# Side-chain swaps in a nanobody against ribosomal protein uS8

The starting design was a 120-residue nanobody that could not be placed with confidence on its target, the small ribosomal subunit protein uS8 of *Synechocystis* sp. All structures and binding outcomes described here were computed rather than measured.

Target sequence: MASTDTISDMLTRIRNACAVRHSTTQVPTTKMTLSIAKVLKSEGFIEDYSETGEGINKMLVLTLKYKGKTRQPLINTLQRVSKPGLRVYSPSKKIPRVLGGIGIAIVSTSHGIMTDREARRQGIGGEILCYIW

Starting nanobody: EVQLVESGGGVVQPGRSLRLSCAASGFGVSDDSMHWVRQAPGKGLEWIGNIDSGGNTKYNPSLKSLVTISRDDSTNTLYLQMNSLRAEDTAIYYCARLVIGDDGLPTDYWGKGTLVTVSS

Structure prediction before any mutation:
């Protein structure tokens, strides 16, 4: 069964590309996918992102990171948390750390998409989009 | 009550191997993703790897050739095998349980850690 969840689609494309060790993957450009890509780059999970195409055909090209002789992906796990039909919200004081800070949660707040660390620092809560480690 | 107790730490010579154990109680060791994490003196936490409920393992790429994670459901114990130890492997080693609740939020449970010192 297919979902119209744009975030789940983005995470699936990244996961699949990492599994086969592709250098890049493309996702449709939206405000949400672009914001998530910015967080992934700033946190070091991807090398870079760029846009290609025009208008409704605009695509976001993500350059994936690998390490070691086996080219193991830097992204070990991508887990969708908040979904259509089961939204997950957390106040700032209850935003969880992922494995003591080893991983991150990507949080949608009134001030934009950011990490759990940044959301706690600003004292704002939001919707928990996904976990990454 | 959920408890995780690491053991098997101590002083070892460089080049030797060591197996750490994590005895679990209050839950089954195969119920959730189980992780090994270490912290060298004055450093941050470093993820070593995990074994998920299905038995699949993943490792920190920097450590992959040096470590093996396994578990024994009959004794409810998680293991970390470390080989070719070097001084930089000196650290407190923790086991951790990561549970994703029905509400989609994670909860980590951590042991107290066991100290491994690698020195001549």

Residues are numbered sequentially along each chain, without an antibody scheme. Each trial was built on and compared with the best design so far, called the reference.

## CDR3 and the neighbouring loops

In the first trial, H35V/I100L/L105Y underperformed the starting design in silico and was discarded. It removed a CDR1 histidine and altered hydrophobic side chains in CDR3, but neither design had a reliable pose to explain the result.

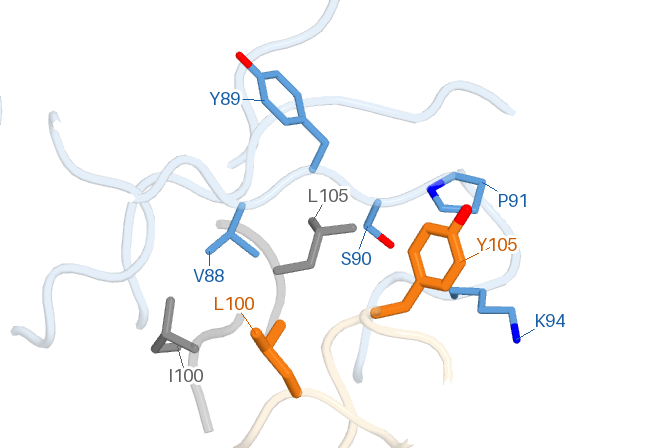
L105Y and I100L near target Val88, Ser90 and Lys94, with the old binder overlaid on the new pose, old side chains gray, new ones orange and target residues blue. The close-ups each come from a single predicted structure, whose polar contacts are dashed; a bond that most other predictions lack is treated as absent in the text.

With H35L/K58Q/I100N/G104I, predicted binding was weaker. The placement remained uncertain, so no contact could be blamed, and the starting design stayed the reference.

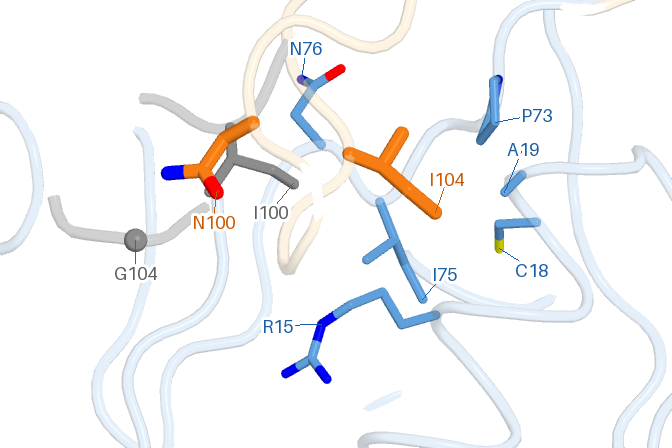
G104I and I100N near target Arg15, Ile75 and Asn76, with the old binder overlaid on the new pose.

The swap D103W improved the modelled interface and gave a new reference. The nanobody now adopted a defined pose, with its Trp103 against target Leu86. An indole plausibly suited that leucine better than a carboxylate did, although this contact alone need not explain the pose.

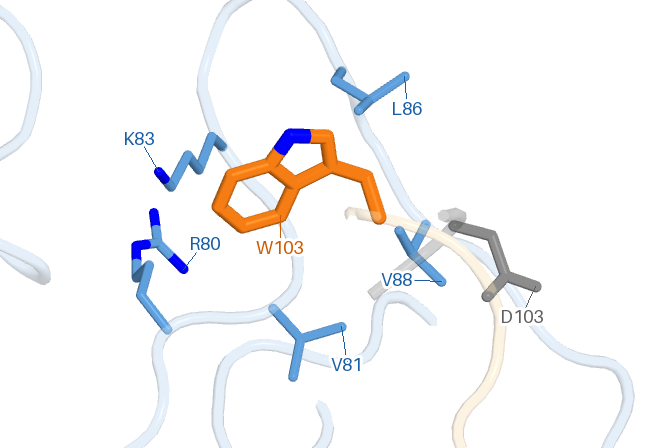
D103W near target Val81, Leu86 and Val88, with the old binder overlaid on the new pose.

## Around the target loop from Pro96 to Gly100

D52N/W103D/D108E left predicted binding about the same and was not kept. The restored Asp103 lost target Leu86 and only grazed Val88. Binder Glu108 preserved the aspartate's hydrogen bonds to the backbone of target Leu99 and Gly100 and added packing on Leu99, while binder position 52 stayed unengaged. Gains and losses may have cancelled, but the pose evidently survived without tryptophan.

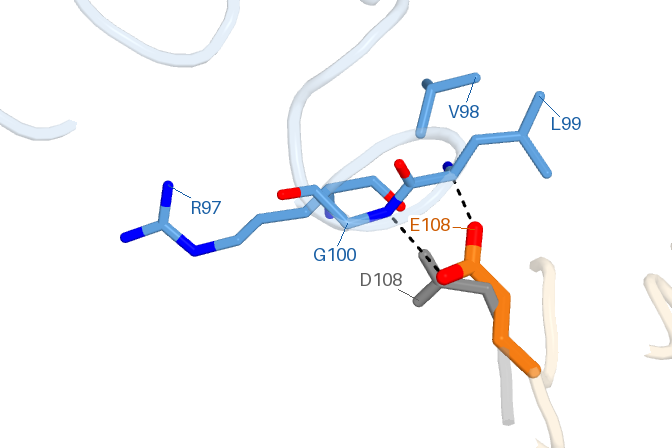
D108E beside target Val98, Leu99 and Gly100.

D31K/L98M/P106L was predicted to stabilize the complex and was carried forward. Binder Met98 retained target Leu99 and also reached Trp133, whereas position 31 had no lasting contact before or after. Binder Leu106 added target Val98 to proline's partners, Pro96 and Tyr131, and formed a backbone hydrogen bond to Tyr131. Leucine has the amide hydrogen that proline lacks, which may have contributed.

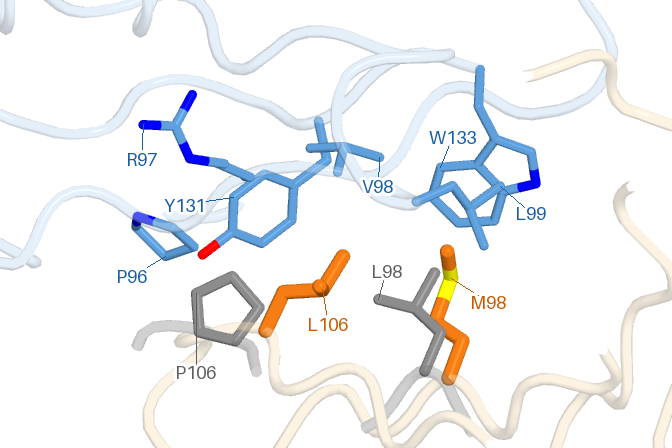
P106L and L98M among target Pro96, Val98, Leu99, Tyr131 and Trp133.

On introducing D108Y, the modelled interface deteriorated sharply, and the swap was rejected. Binder Asp108 had hydrogen-bonded to the backbone of target Leu99; with tyrosine, the nanobody could no longer be placed reliably. A bulky ring probably could not replace a carboxylate against this loop.

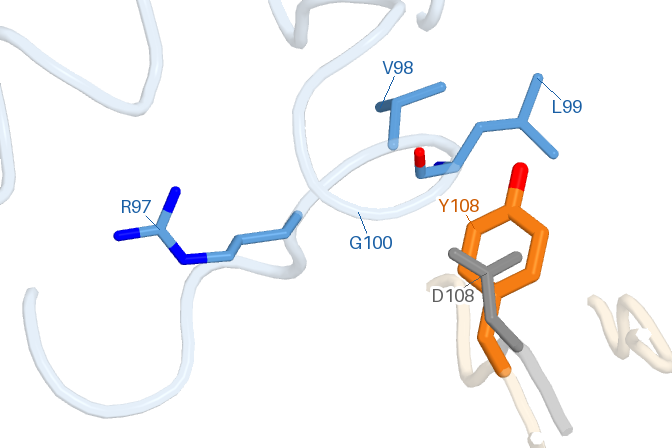
D108Y beside target Arg97, Val98, Leu99 and Gly100.

S33D/T107E/D108E outperformed the reference in silico and replaced it. Binder Glu108 hydrogen-bonded to the backbone of target Gly100 as well as Leu99, and lay against Val98. Binder Asp33 only brushed target Trp133, and position 107 of the binder remained without a partner. Glutamate's longer reach may have helped, but it was not isolated and had earlier been part of a neutral trial.

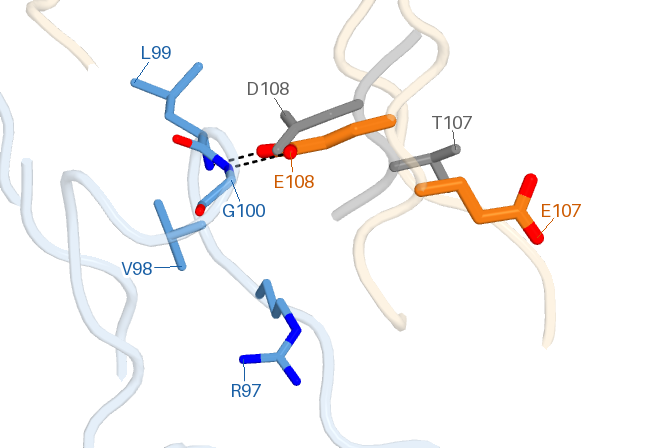
D108E and T107E with target Val98, Leu99 and Gly100.

## CDR3 along target Val88, Pro96 and Tyr131

Predicted binding was far weaker with M98H/G104M/L105F/L106F, which was dropped. In the reference, binder Met98 had rested on target Leu99, binder Leu105 on target Val88 and Ser90, and binder Leu106 on target Pro96, Val98 and Tyr131. No dependable pose remained. Enlarging consecutive side chains may have crowded this surface, though the polar histidine could also have contributed.

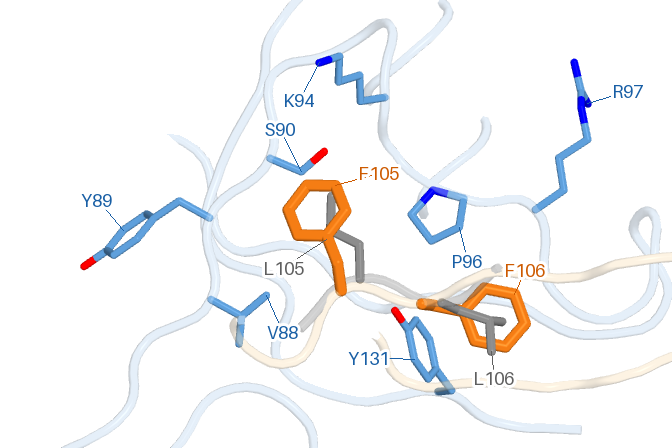
L105F and L106F near target Val88, Ser90, Pro96 and Tyr131.

G28T/V29I/G54N/W103N was predicted to be slightly helpful and became the reference. The swapped CDR1 and CDR2 positions made no persistent contact in either design. Binder Asn103 merely skimmed target Val88, as the tryptophan had by this stage, so the contacts did not explain the gain.

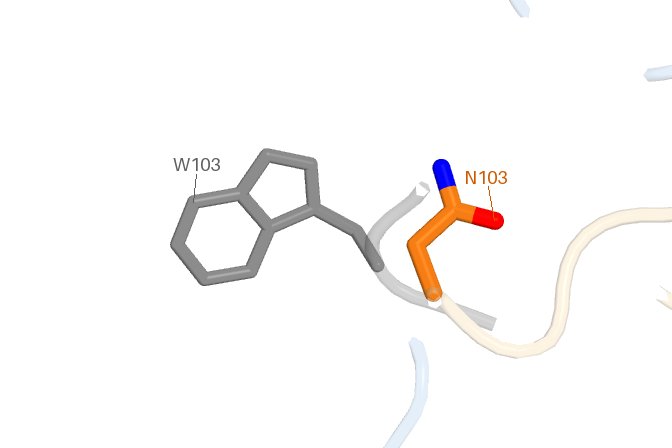
W103N, with no target residue near enough to be drawn.

L106A probably underperformed in silico and was not adopted. Alanine kept the backbone hydrogen bond to target Tyr131 and the packing on Pro96 and Tyr131, but fell short of Val98. Binder Met98 also lost target Trp133. Leucine's length therefore seemed useful for covering this hydrophobic patch.

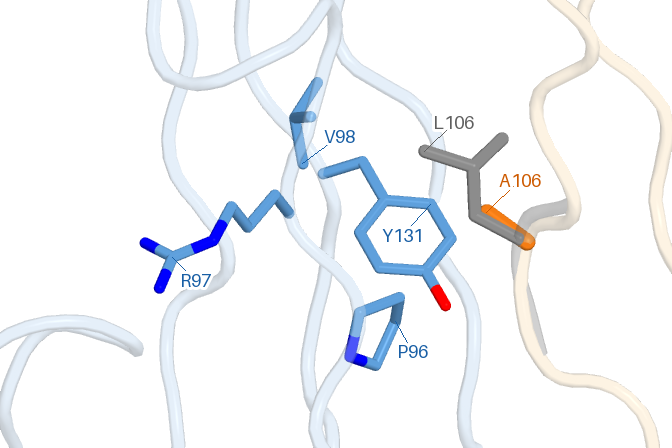
L106A facing target Pro96, Val98 and Tyr131.

The reversion L106P was predicted to destabilize the complex, so leucine stayed. Proline still lay against target Pro96 and Tyr131, but lost both Val98 and the backbone hydrogen bond. Binder Glu108 also slipped off target Val98. Together with the alanine result, this suggested that both side-chain reach and a free backbone amide mattered.

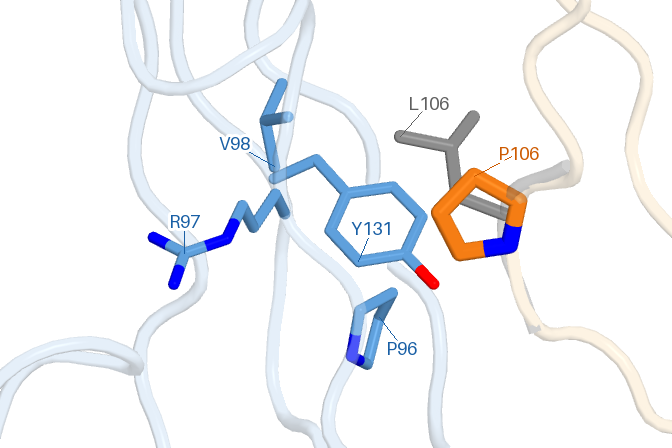
L106P facing target Pro96, Val98 and Tyr131.

G104E was predicted to be harmless but offered no advantage, and the reference stood. Glycine had lightly touched target Val81, Val88 and Tyr131, whereas glutamate packed against Val88. Elsewhere, hydrogen bonding by the binder framework shifted from target Lys67 to Gln72. Binder position 104 apparently had room for a side chain.

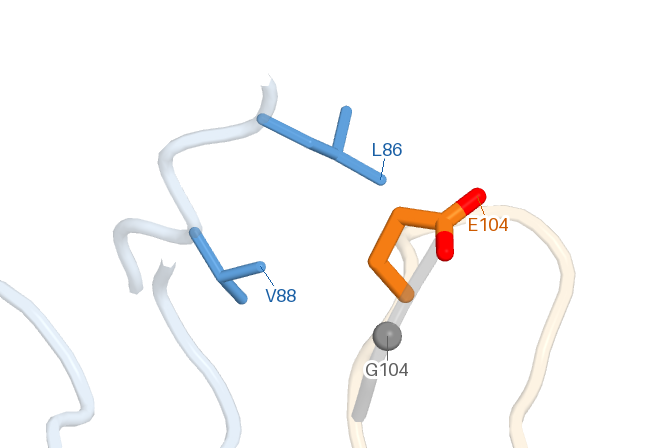
G104E beside target Leu86 and Val88.

## The flanks of the CDR3 contact

Y59S/M98V/L105Y made predicted binding weaker and was set aside. Binder Tyr105 kept leucine's partners, reached target Lys94, and hydrogen-bonded to target Ser90 and the Tyr89 backbone. Binder Ser59 gained a backbone hydrogen bond to target Gln72. However, valine at binder position 98 lost target Trp133 and scarcely reached Leu99. That loss, or the cost of burying polar groups, may have outweighed the added contacts.

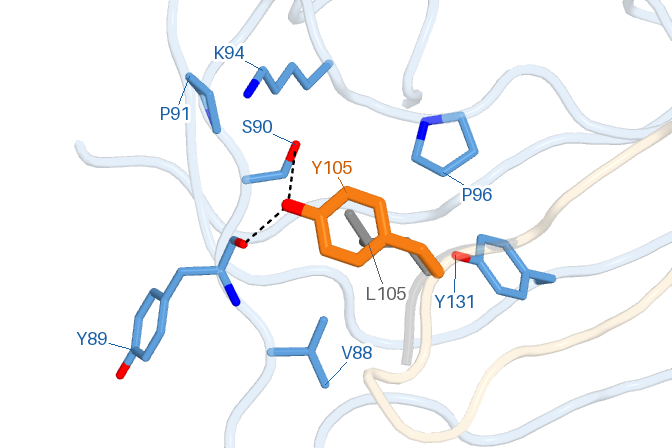
L105Y among target Val88, Tyr89, Ser90, Lys94 and Pro96.

The modelled interface deteriorated slightly with D33F/G104L/E108V, which was not retained. Binder Phe33 settled against target Trp133, and binder Leu104 against target Val81 and Val88, with a backbone hydrogen bond to Tyr131. Binder Val108 still touched target Leu99 but lost Val98 and the hydrogen bonds to the loop backbone. The new packing may have partly offset the missing carboxylate.

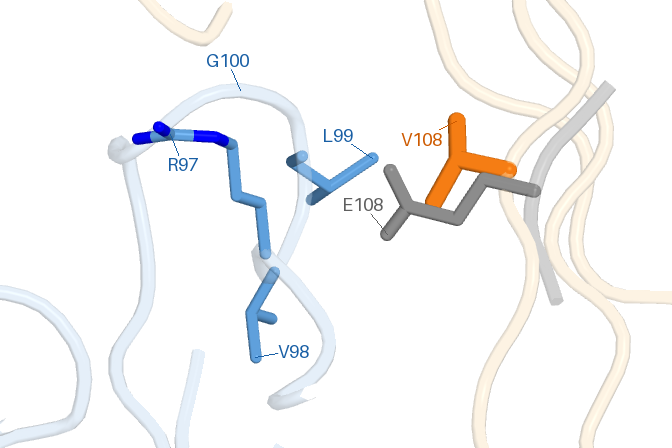
E108V beside target Val98, Leu99 and Gly100.

## The interface as a whole

The best design was the reference established by G28T/V29I/G54N/W103N. It far outperformed the start in silico, although its interface was predicted with only moderate confidence. Relative to the start, it carried G28T/V29I/D31K/S33D/G54N/L98M/D103N/P106L/T107E/D108E.

Final nanobody: EVQLVESGGGVVQPGRSLRLSCAASGFTISKDDMHWVRQAPGKGLEWIGNIDSNGNTKYNPSLKSLVTISRDDSTNTLYLQMNSLRAEDTAIYYCARMVIGDNGLLEEYWGKGTLVTVSS

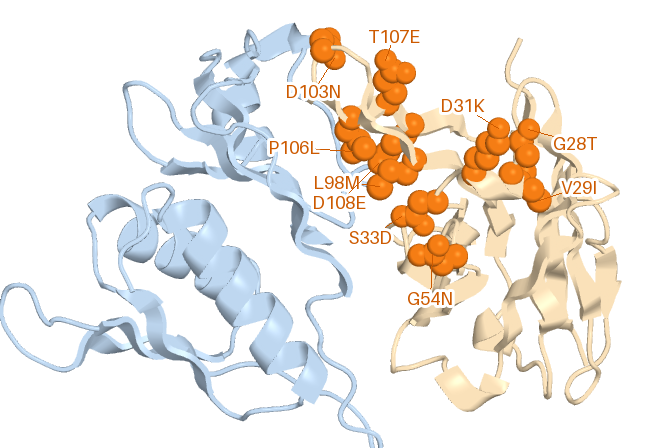
The final complex, with the target pale blue, the binder pale orange and side chains that differ from the start as orange spheres.

The predictions favored hydrophobic coverage of target Pro96, Val98, Leu99, Tyr131 and Trp133, supported by hydrogen bonds involving the backbone. In the binder, the clearest preferences were leucine at 106, for its reach and free amide, and a carboxylate at 108, possibly best as glutamate, facing target Leu99 and Gly100. Methionine at binder position 98 and leucine at 105 were also favored, though only through combined swaps. Binder His35 and Ile100 extended the packing, and framework Val37, Leu45, Trp47 and Trp110 together covered target Leu99 and Ile102.

The predictions argued against tyrosine at binder position 108, against proline and probably alanine at 106, and, less directly, against shortening residue 98 or enlarging 104 to 106 together. Binder positions 103 and 104 appeared more tolerant once the pose was established, and additional contacts alone did not ensure stronger predicted binding.